# Edits to a minibinder against the Obg OCT domain

The target was the OCT domain of the GTPase Obg from Corynebacterium glutamicum.

Target sequence: VDHRTKGQFQIKPDPEVQGGFIITGEKPERWILQTDFENDEAVGYLADRLAKLGIEDGLRKAGAHVGANVTIGGISFEWEP

Starting minibinder: SEEERLERIARIVARRLIRKAGFKRVRRLLIDAGGIRARLEIQSLLHKIVKKEAEKRGLSAAQSQRTIELAAKFAKEIIRAAQ

Backbone model:
């Protein structure tokens, strides 16, 4: 059984968006759901947690190009390394 | 159509974003800076603007998120056209 990134996150190509990616996982999805995006400190904390989880490195390894659409927990944005 | 309506709203939001946060800051967050923090910062700024528009116009959560996505694209267009 492959336990790498188990329970952390998964990155898949987005079937709806060419060159895009979808990130799933209990932690990143729960963290986004629980974040008040009107609260700058909470957003900063979310960013730190996602960075420590390895989202950026995961996108790089998956081949995400500059401008790739990335979706996590109902939020989409263009990837800029 | 619904998409055209959201596009019109998103263009208003994009111009408001640039006016409120400033051309240089928006360029940095959308174009120059990399990483998750910059993306989430711009998401937070757009969310605040779109929340007010959604309350006025009765947008659903899905419509609001689509509006945010479109506004980010249009803001990039505006900044690039000005250079």
């Amino acid at each position: 059984v492959d336990h790498r990134t188990k329970g952390q996150f998964q990155i898949k190509p987005d079937p709806e968006v060419q060159g895009g990616f979808i990130i799933t996982g209990e932690k990143p999805e729960r963290w986004i759901l629980q974040t008040d995006f009107e609260n700058d400190e909470a957003v900063g904390y979310l960013a730190d947690r996602l960075a420590k989880l390895g989202i950026e490195d995961g996108l790089r390894k998956a081949g995400a190009h500059v401008g790739a659409n990335v979706t996590i927990g109902g939020i989409s944005f263009e990837w800029e390394p | 159509s619904e998409e055209e309506r959201l596009e019109r709203i998103a263009r208003i939001v994009a111009r408001r974003l640039i006016r409120k946060a400033g051309f240089k800051r928006v360029r940095r967050l959308l174009i120059d800076a990399g990483g998750i923090r910059a993306r989430l910062e711009i998401q937070s700024l757009l969310h605040k603007i779109v929340k007010k528009e959604a309350e006025k116009r009765g947008l659903s959560a899905a419509q609001s998120q689509r509006t945010i996505e479109l506004a980010a694209k249009f803001a990039k267009e505006i900044i690039r056209a000005a250079q």

However plausible they look, the structures and binding effects described here were computed, not measured.

1. The first variant made K51R in helix 3. The starting design could not be placed reliably on the target, so Lys51 had no assignable contacts. The variant was a better predicted binder and became the baseline. Arg51 lay against the target's Glu38 and formed a salt bridge with it, which probably helped settle the binder in one orientation.

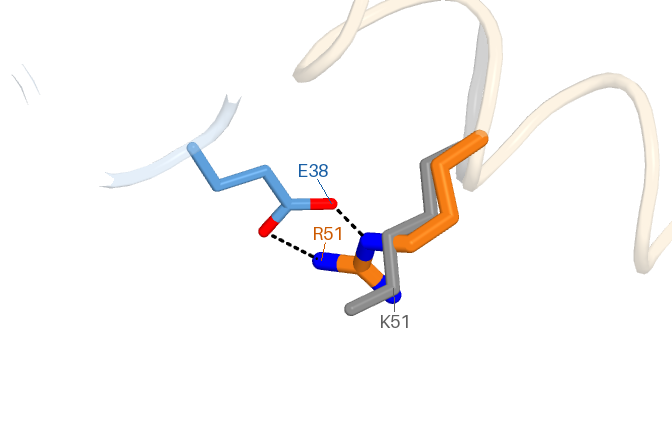
K51R beside the target's Glu38, with the old side chain gray, the new one orange and target residues blue. These views use one predicted model apiece and draw its polar contacts as dashes; the text counts only contacts that most of the models share.

2. A61P changed a helix 4 alanine that had no lasting contact with the target. Predicted binding was essentially unchanged, and the baseline stood. Pro61 found no partner either. Elsewhere, the binder's Ile36 gained contacts with target Leu50, Ile55 and Trp79, perhaps offsetting the polar links that binder Arg39 lost to target Glu78 and Glu80.

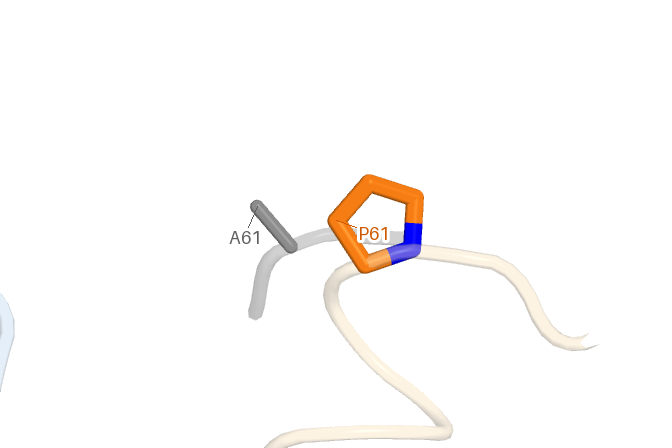
A61P, with no target residue near enough to show.

3. G34N replaced a loop glycine that grazed the target's Glu80 and Pro81. The edit was predicted to destabilize the complex and was dropped. No dependable binding mode remained. Glycine allows backbone angles that most residues disfavor, and the turn into helix 3 may need that freedom.

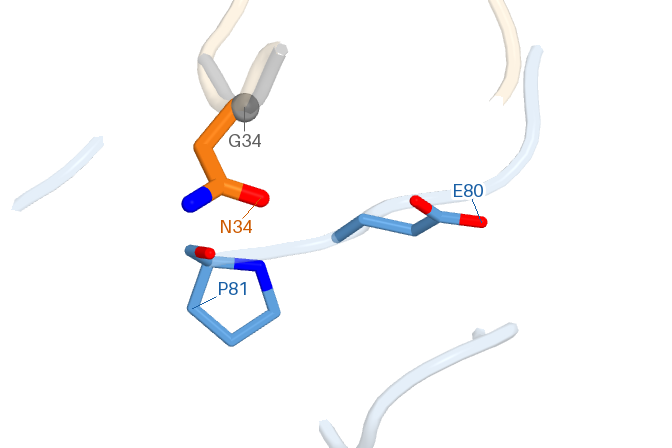
G34N near the target's Glu80 and Pro81.

4. In helix 4, Q65E altered a glutamine in light contact with target Gly74, Ile75 and Ser76. This gave a poorer predicted binder, so Gln65 stayed. The variant's placement was uncertain. Since the two side chains are nearly the same shape, the likely cause was the added negative charge or the loss of the amide's hydrogen-bond donor.

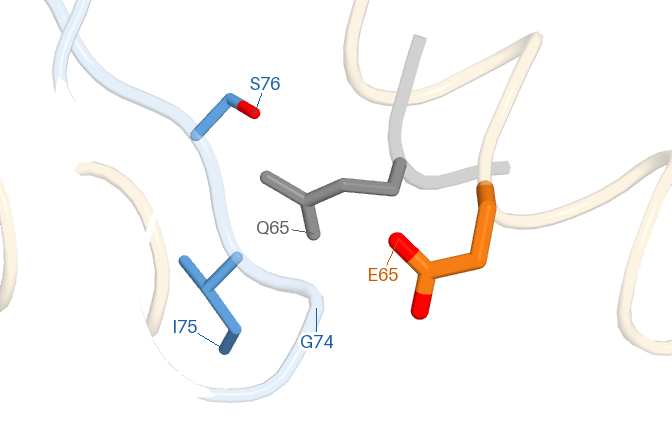
Q65E alongside target residues Gly74, Ile75 and Ser76.

5. L30N+G35H changed Leu30 in helix 2, which brushed the target's Glu80, and loop residue Gly35, which shared a backbone-to-backbone hydrogen bond with that glutamate. The pair was predicted to destabilize the complex severely and was discarded. The binder no longer docked convincingly. Histidine may have distorted the loop, or asparagine may have unsettled helix 2, but their effects could not be separated.

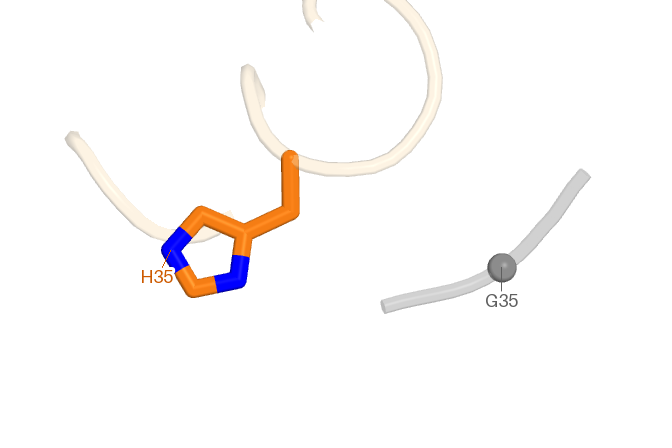
G35H, with the old binder superimposed on the new pose and no target residue within drawing range.

6. R51N exchanged the arginine that rested against, and ion-paired with, the target's Glu38. The variant was a poorer predicted binder, and Arg51 was retained. No well-defined complex emerged. Asparagine is short and neutral, and lysine had also done less well here, so arginine's reach and broad guanidinium group may matter beyond charge alone.

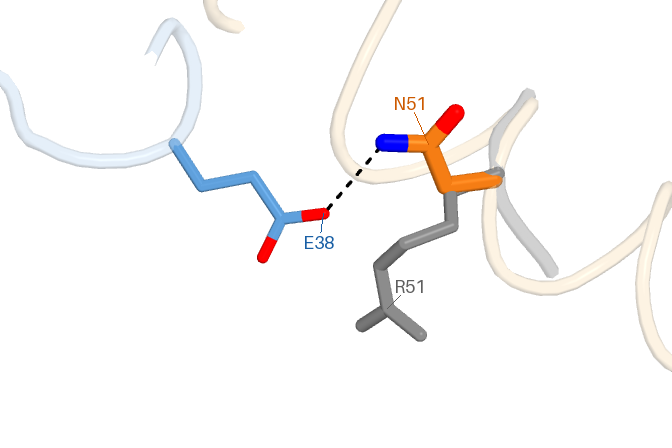
R51N next to the target's Glu38.

7. S44V replaced a helix 3 serine that hydrogen-bonded to the target's Phe37 backbone and Asp40 while touching its Val43. A much poorer predicted binder resulted, and the edit was not kept. The model could not settle on a placement. Valine has no hydroxyl, so it probably left a target backbone group covered but unpaired.

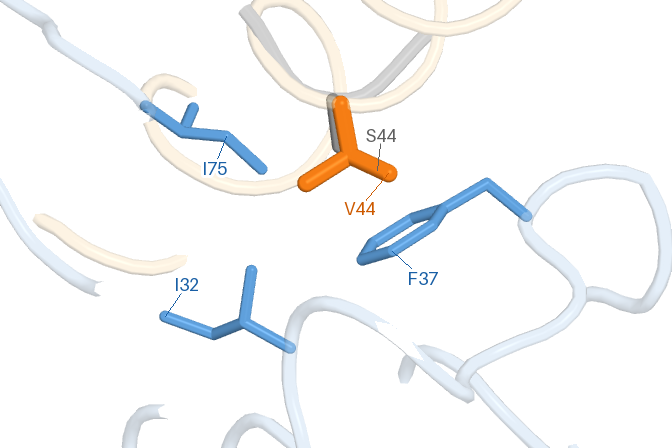
S44V with target Ile32, Phe37 and Ile75, the old binder overlaid on the new pose.

8. S44M put methionine in place of the same serine, the partner of target Phe37, Asp40 and Val43. It was predicted to destabilize the complex strongly, and Ser44 stayed. Again the docking was unreliable. A flexible, unbranched side chain had fared badly too, which pointed to the missing hydroxyl or the extra bulk more than to valine's branching.

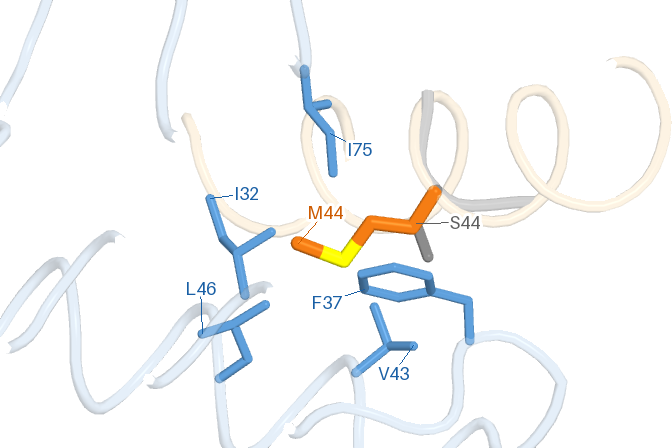
S44M among target Ile32, Phe37, Val43, Leu46 and Ile75, the old binder overlaid on the new pose.

9. H47F changed a helix 3 histidine that leaned on the target's Phe37. The edit was predicted to stabilize the complex and joined the baseline. Phe47 contacted both Phe37 and Glu38 of the target, suggesting that its larger, less polar ring covered this patch better. Binder Ile36 also reached target Leu50, although binder Arg39 lost its links to target Glu78 and Glu80, and binder Ser44 its hydrogen bond to target Asp40.

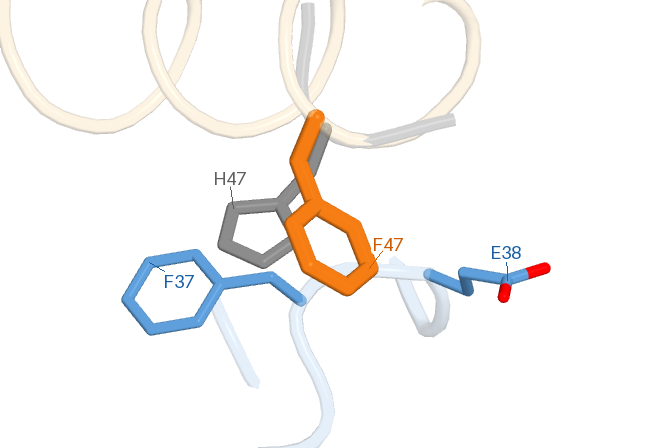
H47F against the target's Phe37 and Glu38.

10. S44V was then made on the new baseline, where the serine touched target Val43 and hydrogen-bonded to the target's Phe37 backbone. The variant was a far poorer predicted binder and was set aside. It had no trustworthy placement. With the bond to target Asp40 already absent from the baseline, the backbone bond or the serine's small size seemed to be what counted.

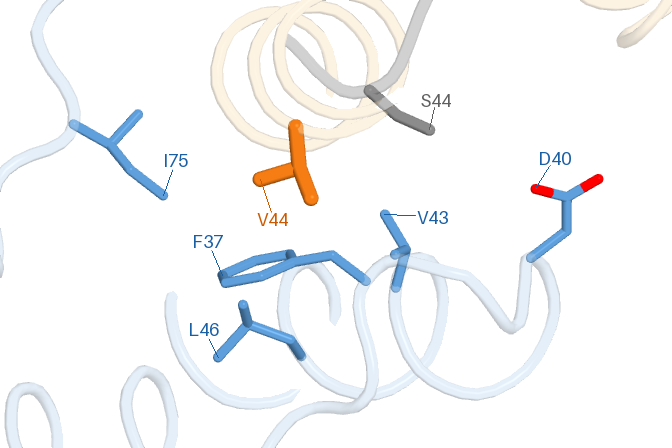
S44V surrounded by target Phe37, Asp40, Val43, Leu46 and Ile75.

11. R37Y+L40F introduced two aromatic residues into helix 3. Arg37 had hydrogen-bonded to the target's Gly44 backbone, lain across its Ala47 and formed a salt bridge with its Asp48, while Leu40 had sat against target Leu46 and Ala47. Together the edits were predicted to destabilize the complex greatly, and neither was kept. The binding mode became uncertain. Losing the salt bridge, crowding the target helix with rigid rings, or both could have been responsible.

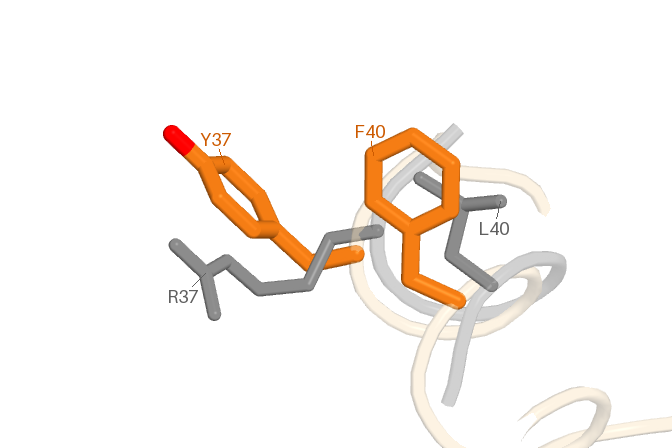
R37Y+L40F, with the old binder superimposed on the new pose and no target residue close enough to appear.

12. E77R reversed the charge of a helix 4 residue with no persistent target contact. This made a better predicted binder, which became the baseline. Arg77 did not engage the target either, though binder Arg39 now met target Trp79. The contacts offered little explanation, but a more positive helix 4 may suit the target's acidic Glu78 and Glu80 at a distance.

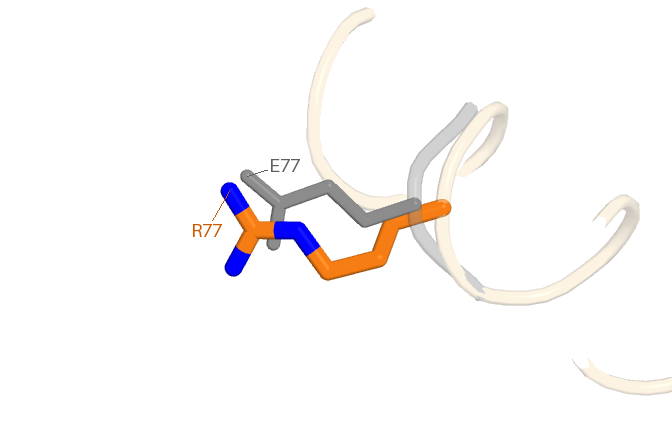
E77R, with no target residue close enough to draw.

13. Q43Y replaced a helix 3 glutamine lying against the target's Phe37 and Ile75. The edit was predicted to stabilize the complex and was carried forward. Tyr43 kept the same partners, so the gain presumably came from fit, an aromatic ring matching these nonpolar side chains better than an amide does.

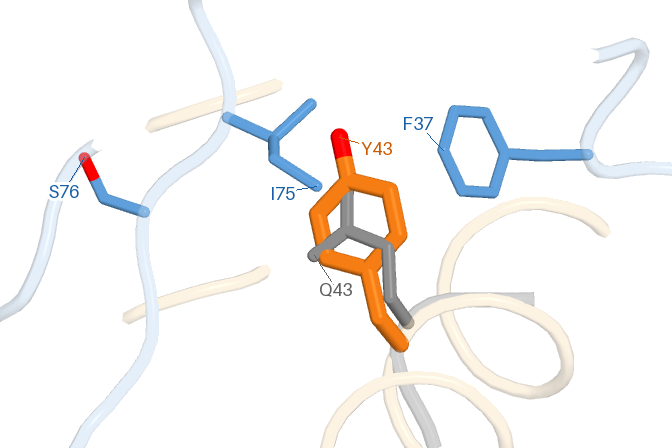
Q43Y with the target's Phe37, Ile75 and Ser76.

14. R25E+A75L changed Arg25 in helix 2 and Ala75 in helix 4, neither in regular contact with the target. The variant was a better predicted binder, and both edits entered the baseline. The new residues also stayed off the interface, and binder Lys73 lost some packing against target Glu78. These contacts did not explain the gain. An effect on the binder's own fold was possible, but neither edit could be credited alone.

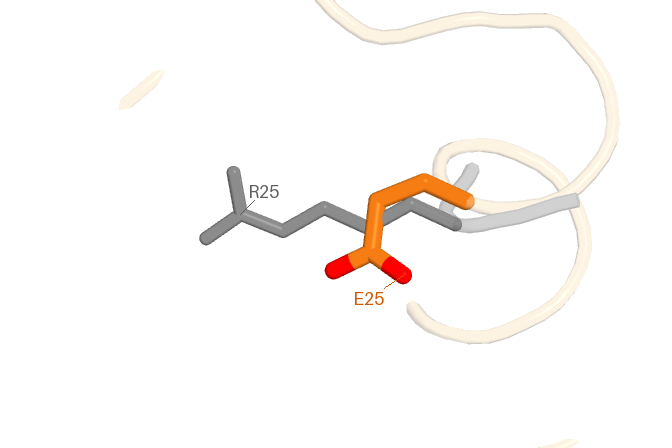
R25E, with no target residue in drawing range.

15. F47H restored histidine where phenylalanine had been touching target Phe37 and Glu38. Predicted binding stayed about level, and the baseline kept Phe47. His47 held both contacts and hydrogen-bonded to Glu38, while binder Arg51 lost its salt bridge to that residue and binder Gln65 gained a bond to the target's Gly74 backbone. These changes may have cancelled out. Phenylalanine's earlier advantage apparently depended on the surrounding sequence.

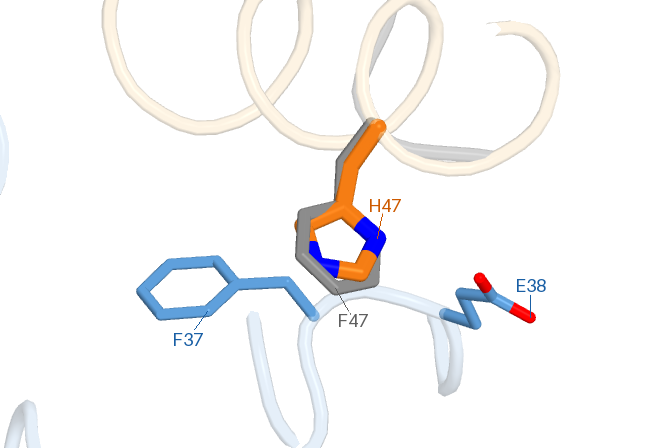
F47H beside target Phe37 and Glu38.

16. Y43L substituted leucine for the tyrosine resting on target Phe37 and Ile75. The result was a much poorer predicted binder, so Tyr43 remained. Leu43 only skimmed target Ser76 and Phe77. Other contacts shifted too: binder Leu40 reached target Phe37, binder Ile36 traded target Leu50 and Ala51 for Ile55, and binder Arg37 lost its salt bridge to target Asp48. Hydrophobicity alone seemed insufficient, perhaps because leucine lacks the reach of tyrosine or glutamine.

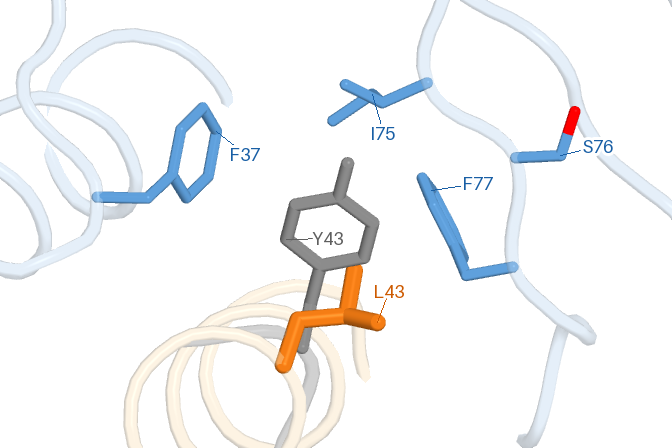
Y43L with target Phe37, Ile75, Ser76 and Phe77.

17. L30E changed the helix 2 leucine that made glancing contact with the target's Glu80. It was predicted to destabilize the complex markedly and was dropped. Glu30 touched Glu80 just as lightly. Binder Arg80 gained a salt bridge to that target residue, but binder Ile36 lost target Ala51 and Trp79, and binder Arg37 its bond to target Gly44. Charge repulsion or poorer packing within the binder may have shifted the interface.

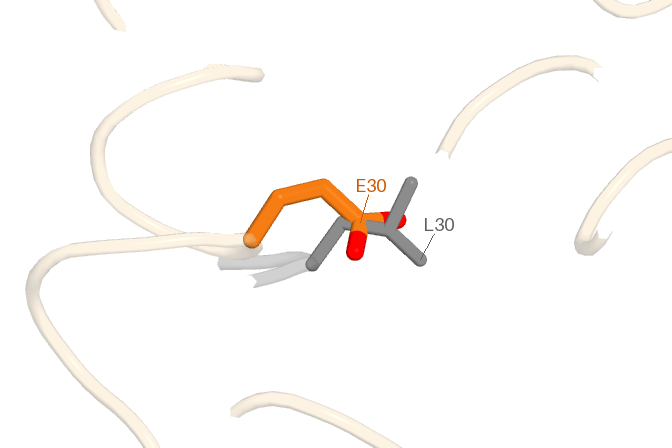
L30E, with no target residue near enough to be included.

18. R37H+Y43I changed the arginine that engaged target Gly44, Ala47 and Asp48, and the tyrosine against target Phe37 and Ile75. The variant was a poorer predicted binder, and the baseline held. His37 still touched target Ala47, but lost the Gly44 bond and made a hydrogen bond to Asp48 in place of the salt bridge. Ile43 kept target Phe37 and exchanged Ile75 for Phe77. Either the weaker polar anchoring or the altered packing could account for the loss.

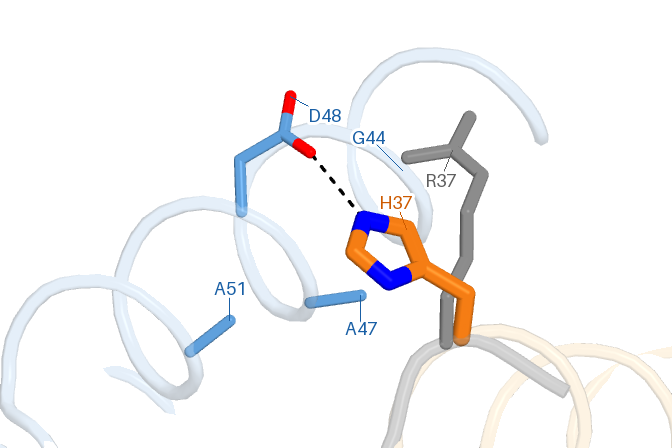
R37H facing target Gly44, Ala47, Asp48 and Ala51.

The best design overall was variant 14, carrying R25E+Q43Y+H47F+K51R+A75L+E77R. It was a far better predicted binder than the start, with a confidently modelled interface.

Final sequence: SEEERLERIARIVARRLIRKAGFKEVRRLLIDAGGIRARLEIYSLLFKIVRKEAEKRGLSAAQSQRTIELAAKFLKRIIRAAQ

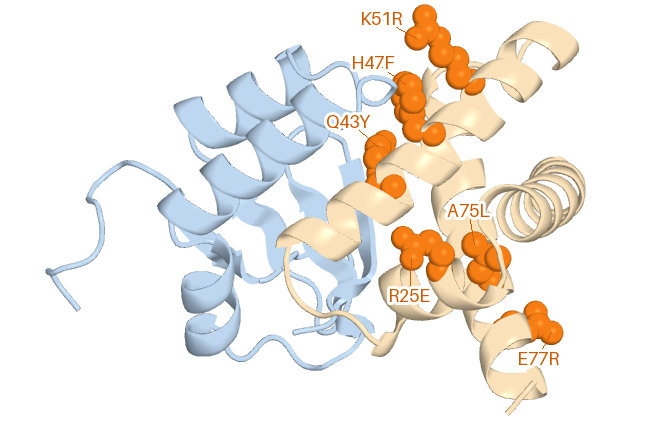
The whole final complex, with the target pale blue, the binder pale orange and side chains that differ from the start as orange spheres.

Against this target, the predictions favored an interface carried by binder helix 3. They preferred tyrosine at position 43 to span target Phe37 and Ile75, and a small hydrogen-bonding serine at 44 for the Phe37 backbone. Position 47 suited a ring over target Phe37 and Glu38, with histidine about equal to phenylalanine in the final context, and position 51 suited arginine paired with Glu38. Binder Ile36 and Leu40 supplied nonpolar contacts, and binder Arg39 lay along target Phe77, Trp79 and Glu80, though none of these was edited alone.

The favored design also met the target's acidic residues with positive charge: binder Arg37 paired with target Asp48, Lys48 with target Asp40, Lys73 with target Glu78, and Lys76 with target Glu78 and Glu80. It kept both loop glycines, at 34 and 35, the latter bonded to the target's backbone. The predictions argued against larger nonpolar residues at binder position 44, leucine at 43, asparagine at 34 or 51 and glutamate at 30 or 65. Replacing binder Gly35 or Arg37 also looked unfavorable, although that evidence came only from paired edits.